Side-chain swaps in an antibody Fv against ribosomal protein bS6

The target is small ribosomal subunit protein bS6 from a candidate division WOR-3 bacterium.

Target sequence: MTNHNKYECVIILSEKMSEEEINKINNDLKNIFQNCGANNIVLDKKEKRKFAYPIKKLEYGYYLFYKFESPAETIDKIKESIKHNENILRSYFINYGRD

Starting Fv, numbered sequentially along each chain: VH: QVQLVQSGAEVKKPGSSVKVSCKASGGTYSNYAIGWVRQAPGQGLEWVGSVILSSGKANYARKFQGRVTITADKSSNIAYMELTSLRFEDTAVYYCARSPVEYLGLSGPTLEHAMDVWGQGTTVTVSS VL: QSALTQPPSASGSPGQSVTISCTGTYNDVNPVELVSWYQQHAGKVPKLMIFEADDRPSGVPDRFSGSKSGNTASLTVSGLQAEDEADYYCSSEDLSKGTSVFGGGTKLTVL

The predicted pose of the binder on its target:
């Protein structure tokens, strides 16, 4: 394959979302990642956590931990695709480089 | 109310070392990092390094790698910064600051949130 | 070398708005999302004004706001007041390295 890096992405969702809404956004996110050029997309973990301090006046959020592999340009495409989603409070990307 | 109290001013000769302490008190946070930021006279802020109090894991700016050691005494909530082989350009005010930490998964990094509480600063003067 | 670039100075008259930029590639995957802004009056310790690009801590006036676009984070001070005269620093964190950096600082003058 081309120059692919290993990435993690942490998506933080509002605590006000239902389990069904979380499942829907998980499926939407996996489709977004794939359409932007990510491969081997895995939701590694999902958990509710209390924030160190409030985000948008919320004290808790649902953390979705994704792993995937992609070219570097995929990251900006993902960010552009999700930037207007009001249910996503925060997103963090971590570049682990090549294997 | 969380407070950070630093040790007093130091006057040192070139080639020596200095160890500055930072005691955290009054907080209820269960997990945070202590960062070290210096400011030379008339200059900007410069990040030196940090330590996560619960684990003792430290990270350093590349510029200071090999000359700085940052440690934590978890039982007393004291962090220390030791800078060795002092030079005239190390003359600065050294601040400690607290950041709440957030663990981003089992194998993921630790997020150090913004520095929301600052110590009063410790003036270190390097002169012959 | 610093990976975050700020203008060395900015100025405005009372009641106006001033925007201070912070541009850089310190973190190739989160270039602006982890930017914080600190205010420092002469002889004082820094104070956190904005974190994670656009969140404001309790007790910071809402005339201080943050924004982001591309590789640039911005601090906007609206309704400028004399006490806003200070040095302003951006900072960013690299999650994979566990390290942080400050921009060079901007001296804001209220005319």

All structures here are computed rather than measured, as is every verdict on whether a swap strengthens, weakens or maintains binding.

1. VL Asn30Thr, in CDR-L1, leaves predicted binding about the same. Asn30 hydrogen-bonds to the backbone of the target's Phe93, on a strand, whereas the shorter, branched threonine finds no lasting partner. That bond appears dispensable. The starting design remains the current lead.

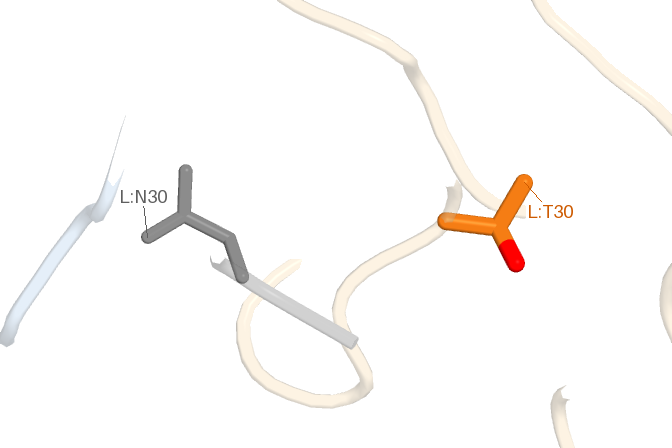
VL Asn30Thr, with the old binder overlaid on the new pose, the old side chain gray and the new one orange; target residues, blue in these close-ups, are too distant to be drawn here. These views use one predicted model apiece and draw its polar contacts as dashes; the description keeps to bonds found in a majority of the models.

2. VL Phe51Gly, in the framework, makes little difference to predicted binding. The phenylalanine ring rests against Tyr53 in a target loop, and glycine has no side chain to take its place. VL Glu52 also loses its salt bridge and packing with the target's Arg90 and its hydrogen bond to Tyr92, while VL Val29 gains contact with the target's Ile75. The contacts do not explain why these losses cost so little. The swap is not kept.

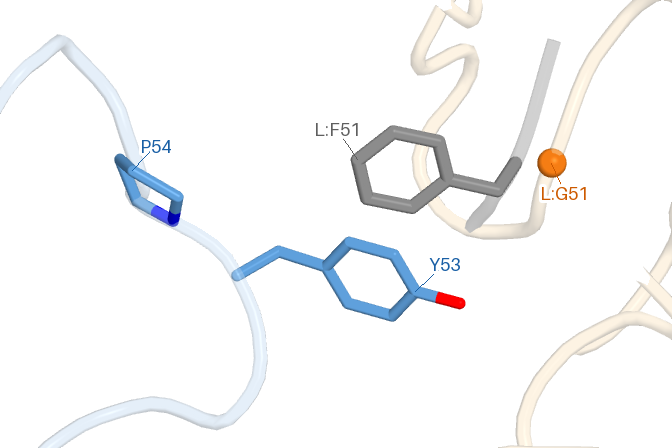
VL Phe51Gly with target residues Tyr53 and Pro54.

3. With VH His113Leu, in CDR-H3, predicted binding holds steady. Histidine both hydrogen-bonds to and packs against the target's Tyr53, and leucine retains only the packing. VL Val29 again reaches the target's Ile75. Nonpolar contact with the tyrosine seems sufficient at this position, but it brings no advantage, and His113 stays.

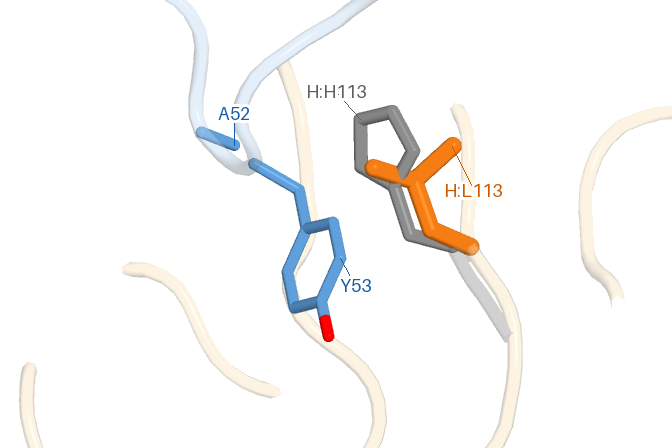
VH His113Leu with target residues Ala52 and Tyr53.

4. VL Val29Thr, in CDR-L1, has no clear effect on predicted binding. Valine lies against the target's Phe93 and makes a backbone hydrogen bond to Lys79, on a helix. Threonine, similar in shape but more polar, gives up both and touches the target's Asn95 instead. This part of the loop may be able to settle in more than one way. The current lead is unchanged.

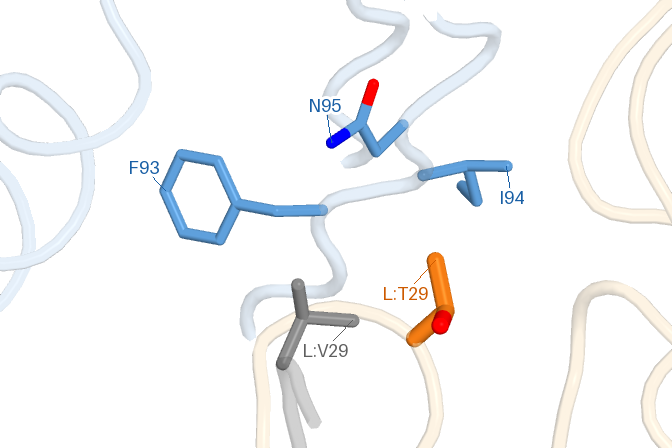
VL Val29Thr, with the old binder overlaid on the new pose, beside target residues Phe93, Ile94 and Asn95.

5. Predicted binding is essentially level after VH Gly105Pro, in CDR-H3. Glycine only grazes the target's Arg49 and Phe65. The proline ring packs against Phe65, and VH Pro109 picks up contact with the target's Tyr96. The loop evidently accommodates a more restricted backbone here, yet the added packing yields no clear benefit, so the swap is set aside.

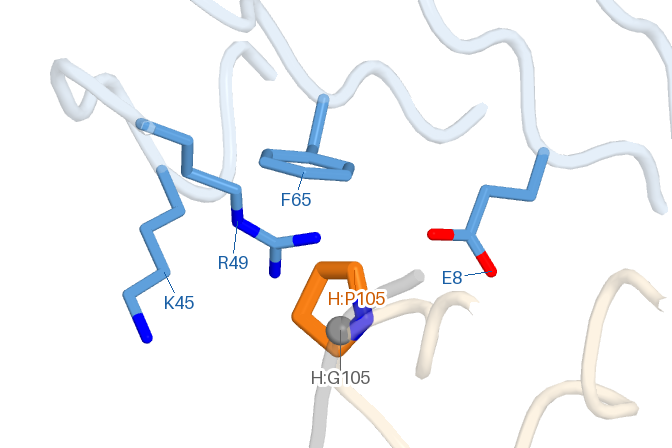
VH Gly105Pro with target residues Glu8, Lys45, Arg49 and Phe65.

6. VH Pro100Val, in CDR-H3, makes predicted binding stronger. Proline sits against the target's Ala52 and Tyr53, while valine packs against Tyr53 alone, so added contact at this position does not account for the gain. One possibility is that valine preserves a compact nonpolar surface for the aromatic ring while releasing the backbone from proline's constraint. This variant becomes the current lead, and the swap is carried forward.

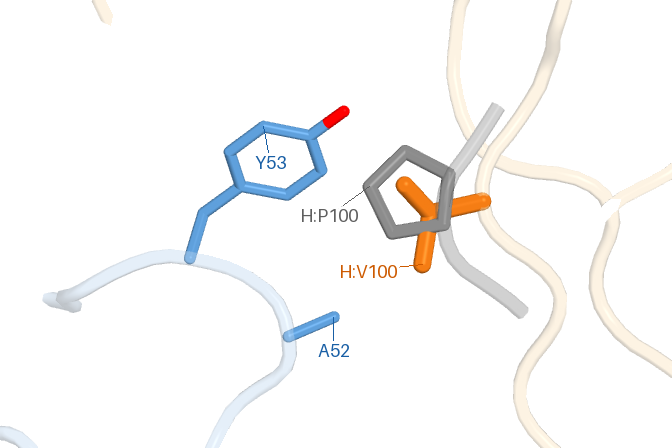
VH Pro100Val with target residues Ala52 and Tyr53.

7. VH Gly105Ser, in CDR-H3, leaves predicted binding close to that of the current lead. Where glycine merely brushes the target's Arg49 and Phe65, the serine forms a hydrogen bond to Glu8. Elsewhere, VL Asp28 loses its hydrogen bond to the target's Asn95, and VL Leu95 parts from Ile94. The gain and losses may offset each other. Position 105 accepts both serine and proline without favoring either, and glycine is retained.

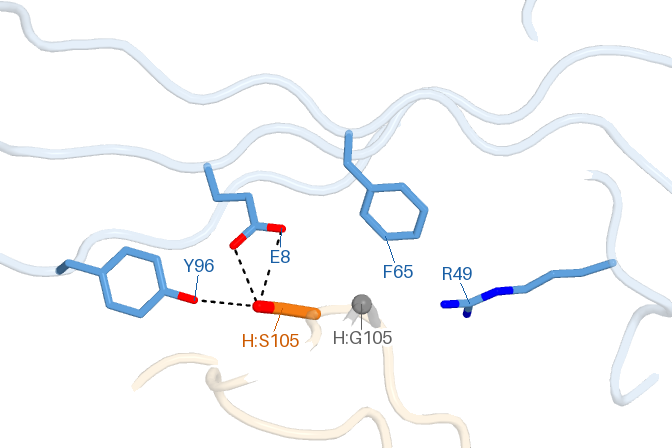
VH Gly105Ser with target residues Glu8, Arg49, Phe65 and Tyr96.

8. VL Pro31Phe, in CDR-L1, scarcely moves predicted binding. Proline makes only glancing contact with the target's Lys79, and the much larger phenylalanine makes no consistent target contact. VL Asn30 gains packing against the target's Phe93, while the bond from VL Asp28 to Asn95 disappears. A large ring probably offers little where it has no surface to rest on. The swap is dropped.

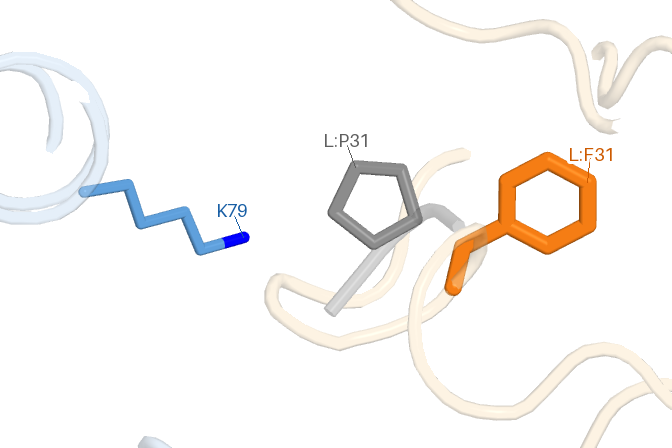
VL Pro31Phe with target residue Lys79.

9. Predicted binding is much weaker with VL Leu95Tyr, in CDR-L3. Leucine packs against the target's Tyr92 and Ile94. Tyrosine keeps Ile94 but trades Tyr92 for Phe93, packing against it and hydrogen-bonding to its backbone. CDR-H3 changes too: VH Leu104 meets the target's Ile94, and VH Leu106 and Gly108 make backbone hydrogen bonds to Glu8 and Tyr96. However, VH Val100 and His113 stop packing against the target's Tyr53, and VH Glu102 loses the salt bridge to Arg49 that it has in the current lead. The larger ring may shift the Fv, creating new contacts at the expense of more useful ones. Leu95 stays.

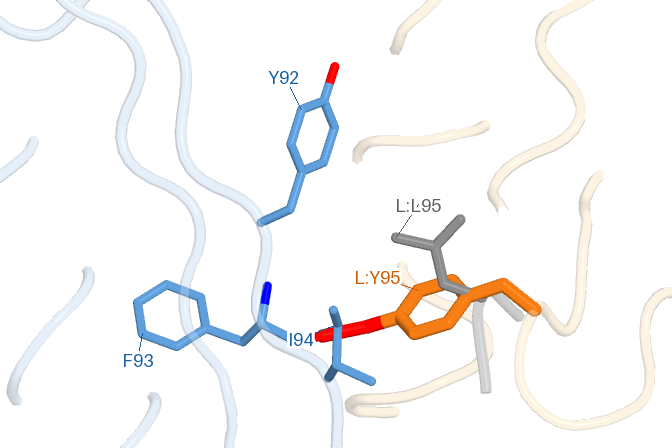
VL Leu95Tyr with target residues Tyr92, Phe93 and Ile94.

10. VH Leu111Pro, in CDR-H3, weakens predicted binding. Leucine lies against Tyr92 on a target strand, and proline has no stable contact with the target. The salt bridge from VH Glu102 to the target's Arg49 is also lost, although VH Leu106 gains packing against Ile94. Proline probably lacks the reach to cover the tyrosine and may also distort the loop. The current lead stands.

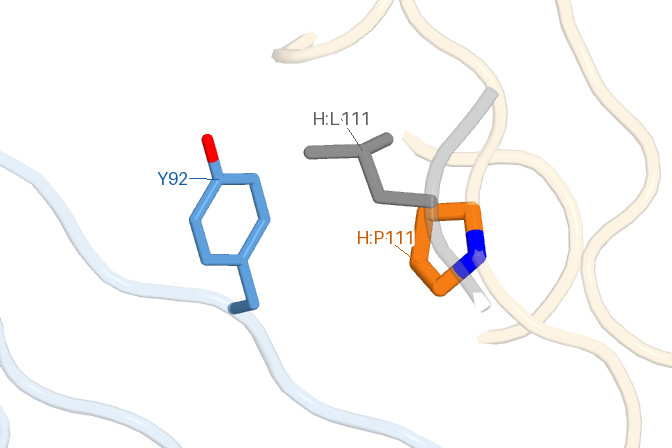
VH Leu111Pro with target residue Tyr92.

11. After VL Glu52Ile, in CDR-L2, predicted binding is far weaker. Glutamate packs against the target's Arg90 and Tyr92, forming a salt bridge with the first and a hydrogen bond with the second. The variant has no reliably modelled pose, so its contacts cannot be read. A branched nonpolar side chain is plausibly a poor partner for these polar groups. Still, variant 2 loses the same polar bonds at little cost, so their absence may not be the whole cause. The swap is discarded.

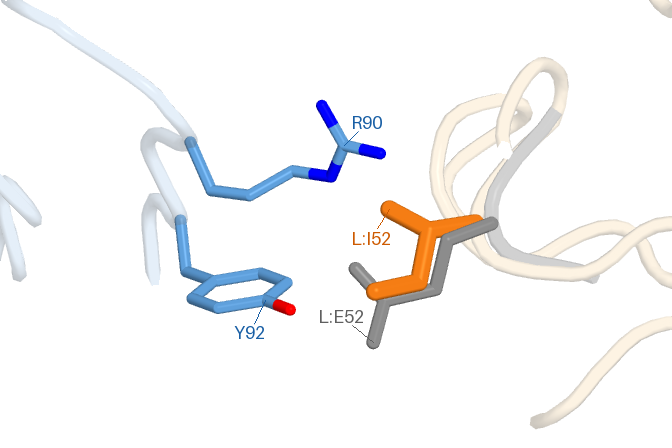
VL Glu52Ile with target residues Arg90 and Tyr92.

12. VL Pro31Ala, in CDR-L1, gives about the same predicted binding as the current lead. Proline's faint contact with the target's Lys79 goes, and alanine adds none. VL Asn30 now packs against the target's Tyr92 and Phe93, while VL Asp28 lets go of Asn95. Since large and small replacements behave alike, the side chain at position 31 seems to matter little. Proline remains.

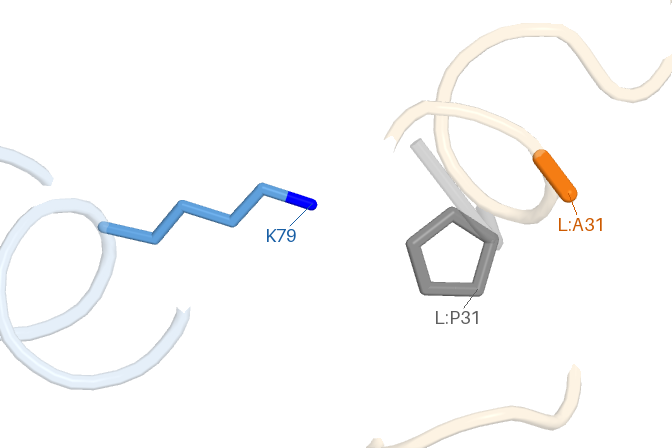
VL Pro31Ala with target residue Lys79.

13. VH Glu102Asn, in CDR-H3, results in weaker predicted binding. Glutamate forms a salt bridge with the target's Arg49, and both hydrogen-bonds to and packs against Tyr63. The shorter, neutral asparagine keeps only the hydrogen bond. VH Val100 also loses contact with the target's Tyr53, and VL Asp28 with Asn95. Hydrogen bonding alone appears insufficient here, with charge and length both likely to contribute. The swap is not adopted.

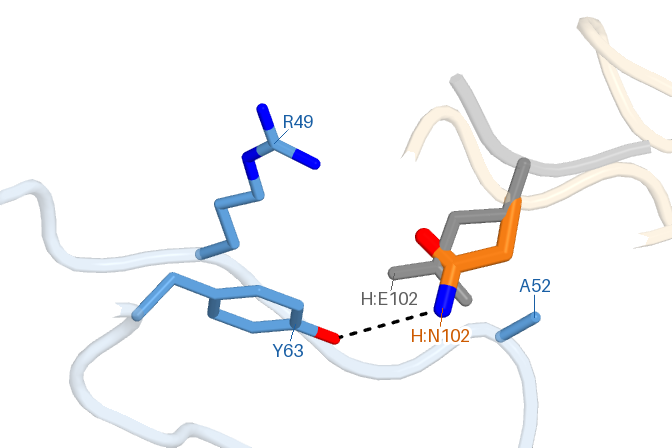
VH Glu102Asn with target residues Arg49, Ala52 and Tyr63.

14. Predicted binding is largely unaffected by VH Tyr103Met, in CDR-H3. Both residues make a backbone hydrogen bond to the target's Arg49. A main-chain contact can survive a change of side chain as long as the loop holds its shape, which probably explains why the aromatic ring is not missed. The current lead keeps its tyrosine.

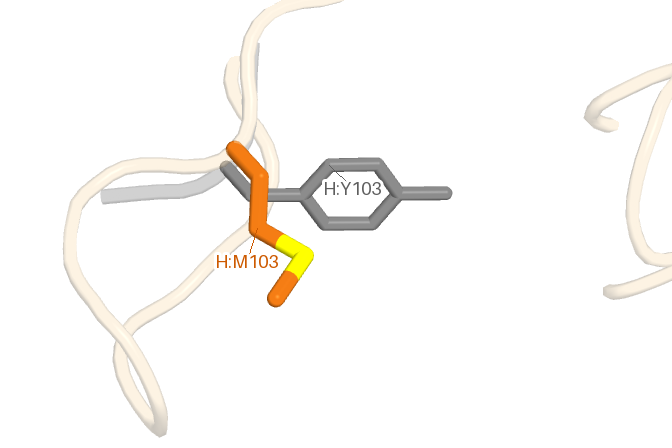
VH Tyr103Met, with no target residue near enough to be drawn.

15. VL Leu34Trp, in CDR-L1, makes predicted binding much weaker. Leucine and tryptophan both pack against the target's Tyr92, but in the variant VH Val100 no longer packs against Tyr53. These contacts only partly explain so large a drop. The bulky indole may crowd a site that leucine already fills, changing how the Fv sits. Leu34 is retained.

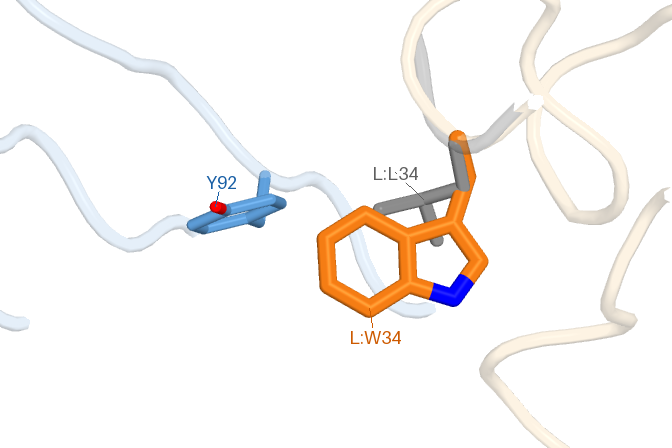
VL Leu34Trp with target residue Tyr92.

16. VH Asp116Thr, in CDR-H3, produces no appreciable change in predicted binding. In the current lead, aspartate hydrogen-bonds to the target's Tyr53, which threonine only skims. The salt bridge between VH Glu102 and the target's Arg49 vanishes as well. Neither bond seems essential in this setting, a caution against attributing the value of Glu102 to its salt bridge alone. The swap is not carried forward.

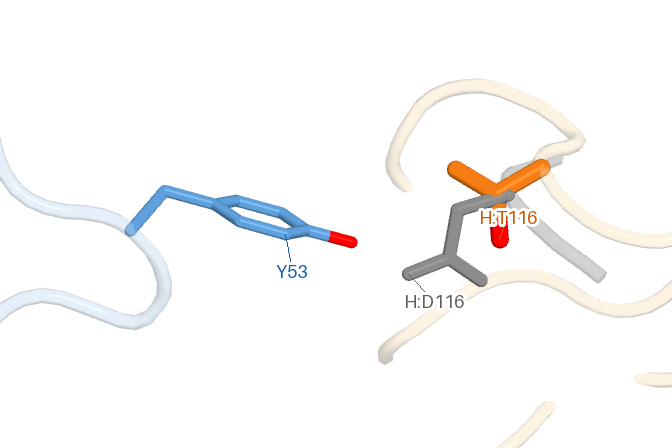
VH Asp116Thr with target residue Tyr53.

17. With VH Glu102Lys, in CDR-H3, predicted binding is weaker. Glutamate's salt bridge to the target's Arg49 and its hydrogen bond and packing with Tyr63 all give way to a hydrogen bond from lysine to Tyr92. A positive charge is likely unwelcome beside arginine. Since neutral asparagine also lowers predicted binding, the shared cause is more probably the loss of glutamate's combined fit to Arg49 and Tyr63. Glu102 stays.

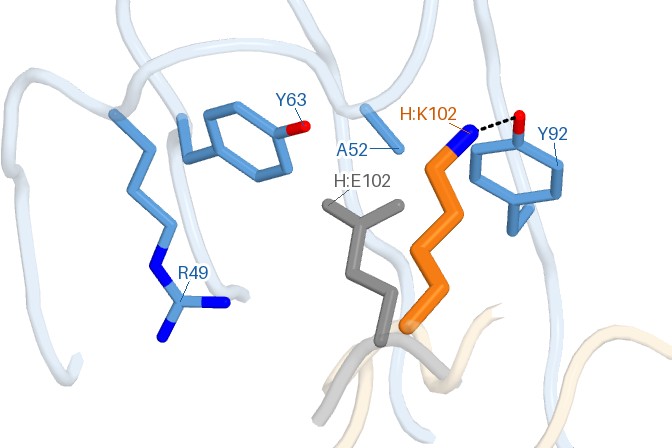
VH Glu102Lys with target residues Arg49, Ala52, Tyr63 and Tyr92.

18. VH Pro109Ala, in CDR-H3, makes predicted binding stronger. Alanine packs against the target's Ile94 just as proline does. Nearby, VH Ser107 gains packing against the target's Tyr96, while VL Leu95 loses its contact with Tyr92. A methyl group appears to be enough for Ile94, and removing the proline ring may let the loop settle better against this strand. The variant becomes the current lead.

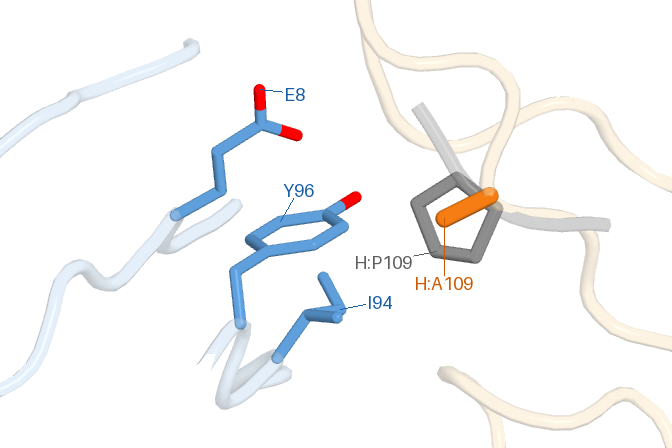
VH Pro109Ala with target residues Glu8, Ile94 and Tyr96.

The best design overall carries VH Pro100Val + Pro109Ala. Its predicted binding is much stronger than that of the starting Fv, and its interface is modelled with moderate confidence.

Final sequence: VH: QVQLVQSGAEVKKPGSSVKVSCKASGGTYSNYAIGWVRQAPGQGLEWVGSVILSSGKANYARKFQGRVTITADKSSNIAYMELTSLRFEDTAVYYCARSVVEYLGLSGATLEHAMDVWGQGTTVTVSS VL: QSALTQPPSASGSPGQSVTISCTGTYNDVNPVELVSWYQQHAGKVPKLMIFEADDRPSGVPDRFSGSKSGNTASLTVSGLQAEDEADYYCSSEDLSKGTSVFGGGTKLTVL

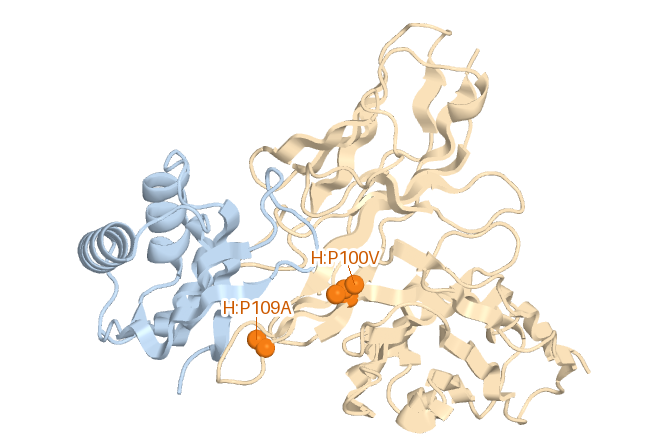
The whole final complex, with the target pale blue, the binder pale orange and the side chains that differ from the start as orange spheres.

Against this target, the predictions favor compact nonpolar side chains on the exposed hydrophobic residues. VH position 100 does better with valine against the target's Tyr53, and VH position 109 with alanine against Ile94. Both replace CDR-H3 prolines, though removing proline is no general rule, as VL position 31 shows. Around the target's Tyr92 and Ile94, leucine is preferred to the alternatives tried at VH 111, VL 34 and VL 95.

The predictions also favor glutamate where a target arginine lies beside a tyrosine: VH Glu102 at Arg49 and Tyr63, and VL Glu52 at Arg90 and Tyr92. VL Asp55 and Glu33 add salt bridges to the target's Arg90 and Lys79, but their importance is untested. VL positions 29, 30, 31 and 51 and VH positions 103, 105, 113 and 116 tolerate the single swaps tried without a clear gain.

The swaps to avoid, on these predictions, are bulky aromatics at VL 34 or 95, proline at VH 111, and uncharged or positive replacements for the key glutamates. A new hydrogen bond or packing contact is not enough in itself, and should be weighed against what the rest of the interface gives up.